The site on this SRPBCC domain-containing protein from Microbacteriaceae poses a mixed chemical problem. Aromatic and aliphatic side chains lie alongside charged groups and glycine-rich stretches, so a binder has to cover oily surface without leaving polar atoms buried and unpaired.

Target sequence: MRLTFSASRTLPASAERVWQLLTEPEQFAVWFGTDQVAVPLDELEMDVRPGGKMRATMRLPGGGEIRWRGVYVEVRAPEFLSMGLSDQPDDDLGVPIEFSLDTVVGGTRLTIVQDRGGFSDEQVERTIAGYGSFLETMDRMLASG

The starting design is a 63-residue minibinder that meets the site with two helices.

Starting sequence: DEEEEEKEFKEKYDKWEKRMMKILAKAMENFKKKNGGGDEEANRAFFKILMKLYDIFLALGPR

Here is the predicted structure of the unmutated complex.
Amino acid sequence: MRLTFSASRTLPASAERVWQLLTEPEQFAVWFGTDQVAVPLDELEMDVRPGGKMRATMRLPGGGEIRWRGVYVEVRAPEFLSMGLSDQPDDDLGVPIEFSLDTVVGGTRLTIVQDRGGFSDEQVERTIAGYGSFLETMDRMLASG
Amino acid sequence: DEEEEEKEFKEKYDKWEKRMMKILAKAMENFKKKNGGGDEEANRAFFKILMKLYDIFLALGPR
């Protein structure tokens, strides 16, 4: 069994609503950019099905771009989504990132699980903080409607 | 070989980190050009944004 780590947050919405954040391009683009990076919709493609392709462009303040590509691996609406992701065109996508949605009192607990690989404890901590930024943005989106 | 696997991962991560840091450094340089370079408060605020972006990039980086 592989060693993993995770970040989670209880979001004030149904699992179906949180699923829309993960799978609808107009909503995905907002949290994937965390309000700080433009994710233009005309460069965003999300074929959310097993084997479906994903691509997104991040345009940084001050200039520069990162072009992401991914493949959805498992899609079980509205409970589970996994995908491989990389910024390199010919890269091995690695162990997929996993998104789990659990209905709980107060809303939906979204858990993001990643393979640890060769990460140090410091790298794990920083990665969790990065996922925390995504989760915080999702929370703000849901609070504002 | 465990030692070989650790070396390969470190090389992959270092390469990715250099790539991300180059992107962030360019963004900082362009921001400074735009604001004349002398506004310390604005520079600190933008630097905080870049550090948050670094954490996000690491979350999406090699695994």

The structures here are computed, so every effect on binding is a prediction rather than a measurement. Each trial makes one or more mutations in the working design, the best binder so far, and is judged against it.

## Trial 1: L60Q

Binder L60, on helix 2, nestles among target F32, W68, L85 and F134. Replacing it with glutamine is predicted to be harmful, and leucine stays. The variant has no reliable bound pose, but a likely cause is the cost of burying a polar amide among hydrophobic side chains.

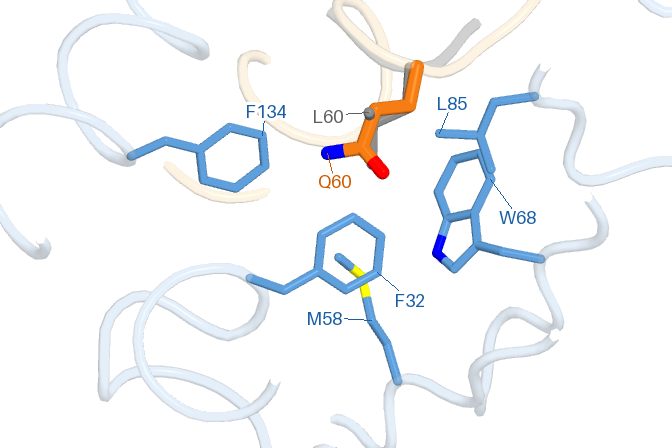
L60Q, with the old side chain in gray, the new one in orange, and target F32, M58, W68, L85 and F134 in blue. Each close-up shows one of several predicted models, with close polar atoms joined by dashes; the discussion ignores those that don't recur across predictions.

## Trial 2: R19L

On helix 1, binder R19 forms a salt bridge with target D87 and leans on Q88. The leucine variant scores below the working design and is dropped. Its placement on the target is uncertain, though a short, uncharged side chain presumably cannot replace arginine's pairing with the aspartate.

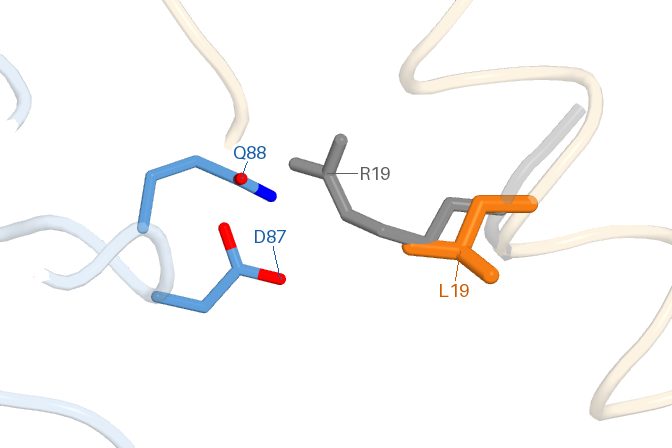
R19L beside target D87 and Q88.

## Trial 3: K26E

This mutation reverses the charge of binder K26, a helix 1 residue that only grazes target G62. It is predicted to be harmless, but brings no advantage and is not kept. Glutamate grazes the same glycine, while binder F57 picks up target M58. Position 26 is probably too peripheral for its charge to matter.

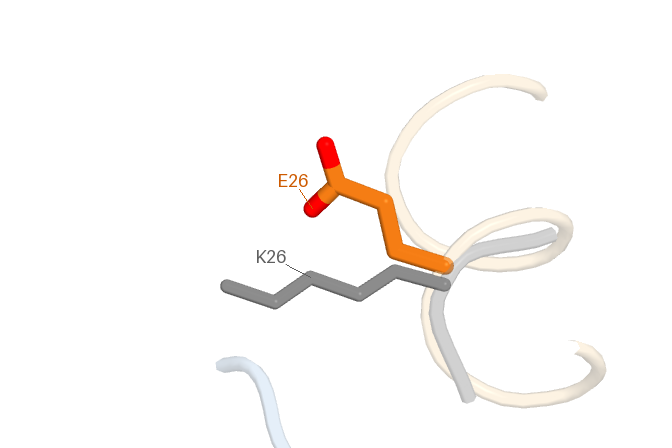
K26E, with no target residue near enough to draw.

## Trial 4: D55H

Histidine replaces binder D55, which makes a salt bridge from helix 2 to target R126. The result is a predicted loss, and aspartate stays. No dependable pose emerges. The bulkier ring may fit poorly against the target helix, although this mutation alone cannot separate shape from charge.

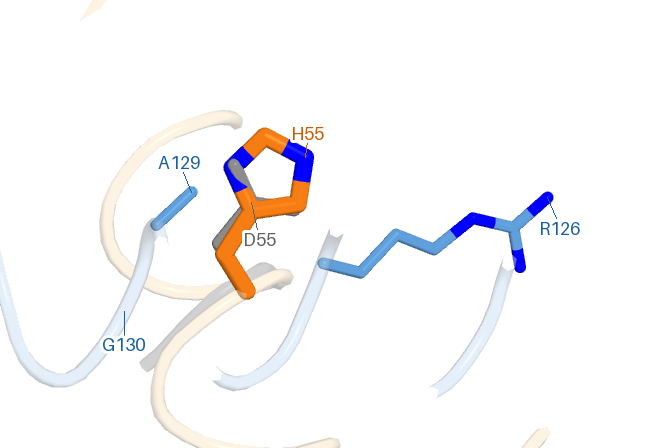
D55H near target R126, A129 and G130.

## Trial 5: L24Y+L53Y+A59P

Binder L24, on helix 1, brushes target L60. On helix 2, L53 rests on target V37 and P61, while A59 lies against target G130 and Y131 and hydrogen-bonds to the latter through its backbone.

Together the mutations score below the working design and are discarded. The model cannot place this variant with confidence. Proline may distort the helix, or the tyrosines may crowd their surroundings, but the effects cannot be separated.

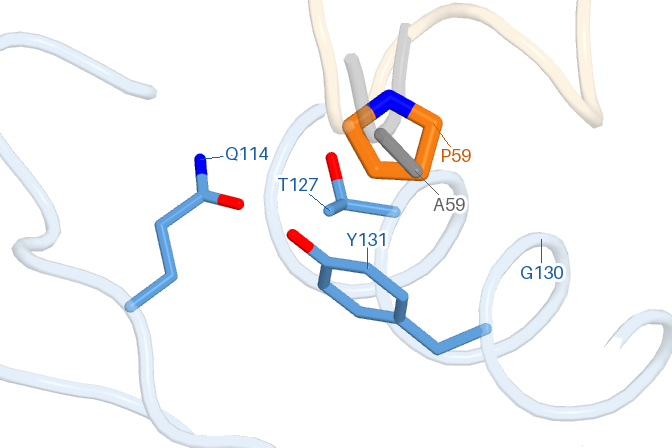
A59P among target Q114, T127, G130 and Y131.

## Trial 6: K52R+D55E+F57W

All three mutations enlarge helix 2 residues while preserving their chemical class. Binder K52 skims target Q36, D55 pairs with target R126, and F57 presses on target L60 and I66.

The combination is predicted to be harmful and is set aside. With no trustworthy pose to inspect, crowding is only a plausible explanation. Even chemically conservative mutations change shape and reach.

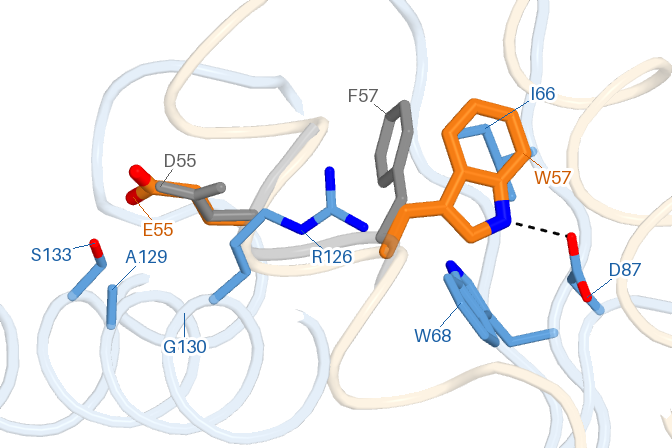
F57W and D55E with target I66, W68, D87, R126, A129, G130 and S133.

## Trial 7: W16F

Binder W16, on helix 1, makes only glancing contact with target D87. Exchanging it for phenylalanine gives a predicted gain, and this variant becomes the working design. F16 packs against target W68 and D87, and binder F57 gains target M58. The smaller ring probably settles where the indole could not.

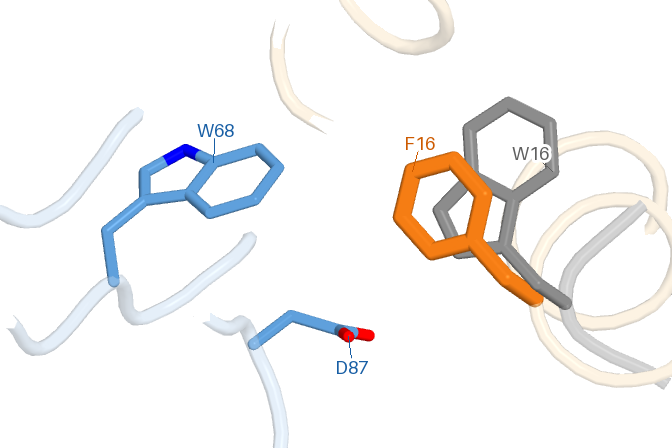
W16F next to target W68 and D87.

## Trial 8: Y13L

One helical turn away, leucine replaces binder Y13, which lies against target F119 and Q123. The variant scores above the working design and takes its place.

L13 keeps the F119 contact and gives up Q123, which now forms a hydrogen bond with binder E17. Binder L58 also reaches target F119, and binder D55 adds packing against target R126. Removing the tyrosine ring seems to let other residues on both helices fit better.

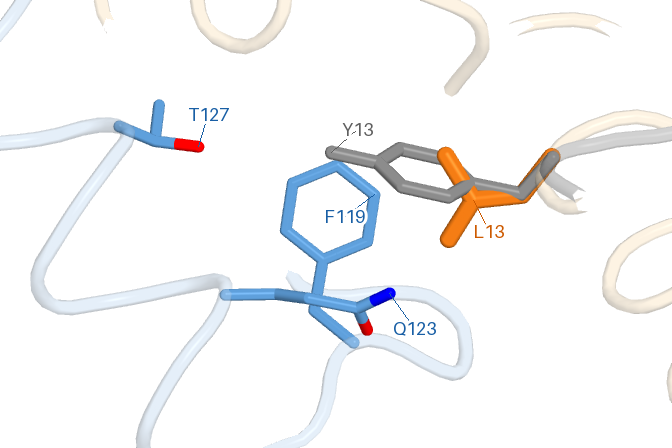
Y13L with target F119, Q123 and T127.

## Trial 9: K12R+I23K+I56M

On helix 1, binder K12 has a salt bridge to target D91 and a hydrogen bond to the backbone of D92, while binder I23 touches target L60 and I66. On helix 2, I56 meets target S133 and F134. The set is predicted to be helpful, and all three mutations are carried forward.

R12 retains the backbone bond but loses the salt bridge. K23 leaves target L60, stays on I66 and hydrogen-bonds to the backbone of target E65. M56 keeps both partners and adds target T34. The new hydrogen bond or methionine's flexible reach could explain the gain, but no single mutation can be credited.

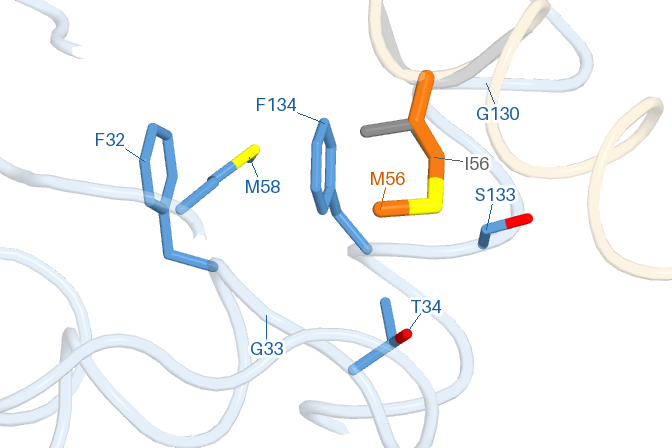
I56M among target F32, G33, T34, M58, G130, S133 and F134.

## Trial 10: A59T

Binder A59 now sits against target T127, G130 and Y131, with its backbone still hydrogen-bonded to Y131. Threonine here brings a large predicted loss, so alanine stays.

T59 adds contact with target F134, but the backbone bond disappears. Nearby, binder M56 trades target T34 and S133 for M58, binder F57 loses target M58, and binder L58 gains target T127. The branched side chain probably needs more room than exists opposite the glycine, disturbing the fit of helix 2.

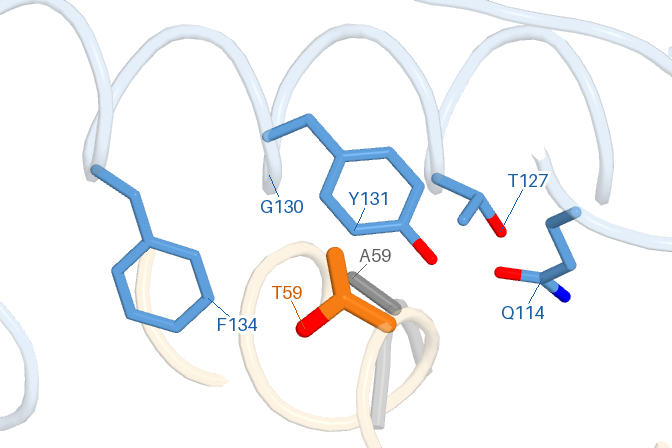
A59T with target Q114, T127, G130, Y131 and F134.

## Trial 11: D55N

Asparagine keeps the shape of binder D55 but removes its charge. The aspartate touches target R126 and A129 and forms a salt bridge with the arginine. The variant scores level with the working design and is not adopted.

N55 preserves the packing without the salt bridge. That charge pair therefore appears dispensable, suggesting that histidine's earlier problem is one of shape.

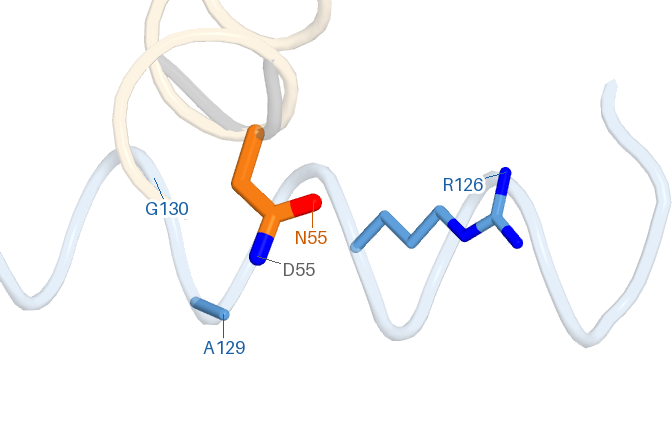
D55N near target R126, A129 and G130.

## Trial 12: R63S

The binder's terminal R63 lies along target V95, I97 and Q114 and hydrogen-bonds to Q114 and Y131. Shortening it to serine is predicted to be harmless, with no gain to carry forward.

S63 still touches Q114 and bonds to the V95 backbone through both its own backbone and its side chain. Binder M20 gains target D87, while binder A59 loses target T127. The new hydrogen bonds may offset the lost ones.

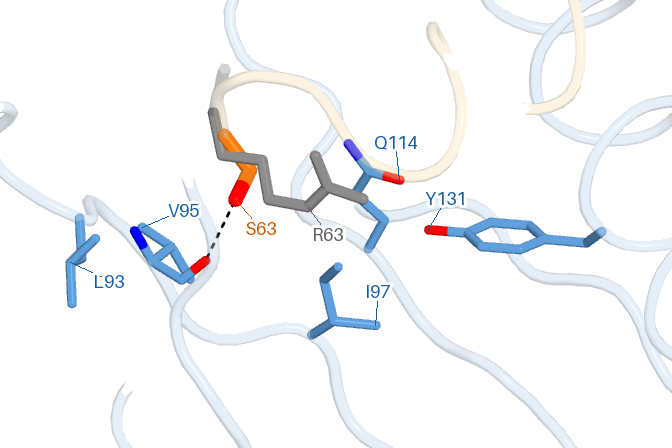
R63S with target L93, V95, I97, Q114 and Y131.

## Trial 13: L13K+F16H+R63K

Binder L13 covers target F119, and F16 meets target W68 and D87. Binder R63 contacts target V95, I97, Q114 and Y131. With all three mutated, the variant scores far below the working design and is rejected.

No convincing complex is obtained. Making two hydrophobic contacts on helix 1 polar is a likely cause, though the terminal lysine may also contribute.

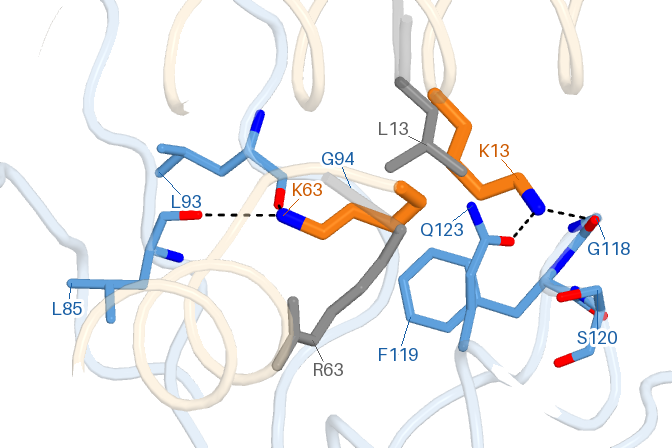
R63K and L13K with target L85, L93, G94, G118, F119, S120 and Q123.

## Trial 14: E3S

Serine replaces binder E3, which sits early in helix 1 without lasting target contact. The predicted effect is neutral, and the working design stands. S3 finds no steady partner either, which probably explains the indifference.

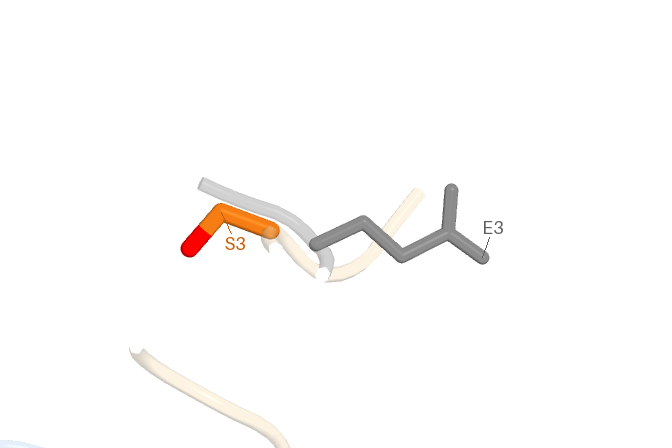
E3S, with no target residue close enough to show.

## Trial 15: F9H+R19N+L53A

On helix 1, binder F9 rests on target G118 and F119, and R19 engages target D87 and Q88. On helix 2, L53 covers target V37 and P61. The three mutations produce a large predicted loss, and none is kept.

The bound arrangement is unresolved. Plausibly, two hydrophobic contacts and a salt bridge are weakened at once. This agrees with R19L, but each mutation's share remains unknown.

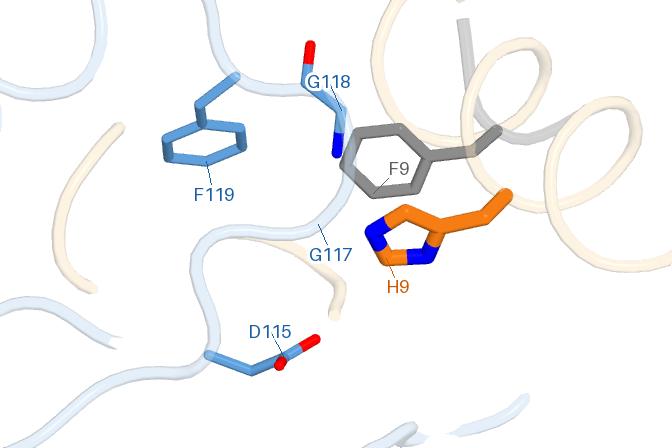
F9H beside target D115, G117, G118 and F119.

## Trial 16: G37A

This mutation adds a methyl group to binder G37, in the loop between the helices, which has no persistent contact with the target. The variant scores about the same, so glycine stays. Alanine also remains unengaged, and the loop apparently accommodates it.

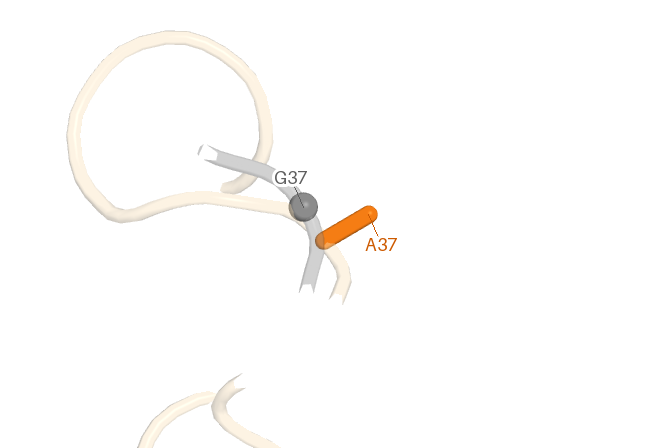
G37A, with no target residue within drawing distance.

## Trial 17: P62V

Valine replaces binder P62, a tail residue that just reaches target F119. The mutation is predicted to be harmless but no improvement, leaving the working design unchanged. V62 packs more fully on F119, and the contacts do not explain why this brings no gain.

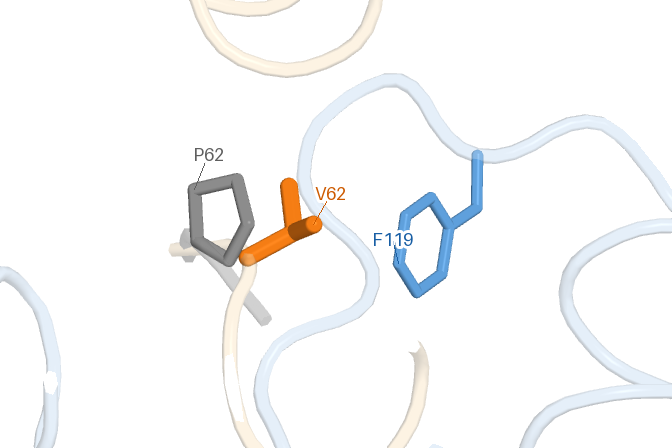
P62V next to target F119.

## What this target wants from a binder

The best design comes from trial 9 and carries K12R+Y13L+W16F+I23K+I56M. It scores far above the starting design, and its interface is modeled with confidence.

Final sequence: DEEEEEKEFKERLDKFEKRMMKKLAKAMENFKKKNGGGDEEANRAFFKILMKLYDMFLALGPR

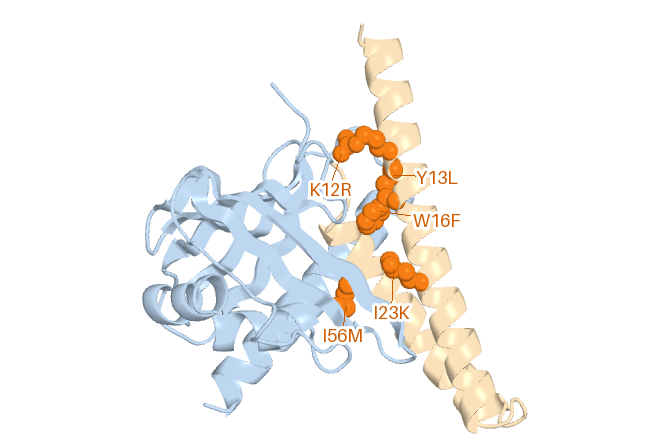
The final complex, with the target in pale blue, the binder in pale orange and the side chains that differ from the start as orange spheres.

On helix 1, the predictions favor moderately sized hydrophobic residues: leucine over tyrosine at 13, against target F119, and phenylalanine over tryptophan at 16, against target W68. They also favor keeping arginine at 19 to pair with target D87. Binder R12 and K23, which bond to target backbone, are supported only as a set with M56.

On helix 2, they favor a small alanine at 59, against target G130 and Y131, and leucine at 60, in the target's aromatic cluster. Position 55 accepts aspartate or asparagine, so compact shape seems to matter more than charge. Binder L53 and F57, like F9 on helix 1, supply further hydrophobic contact, although they are mutated only in combinations.

The predictions argue against polar residues at the main hydrophobic contacts, threonine at 59 and histidine at 55. The single mutations tried at binder positions 3, 26, 37, 62 and 63 make little difference. At this site, predicted binding appears to depend most on side chains sized to let both helices sit closely.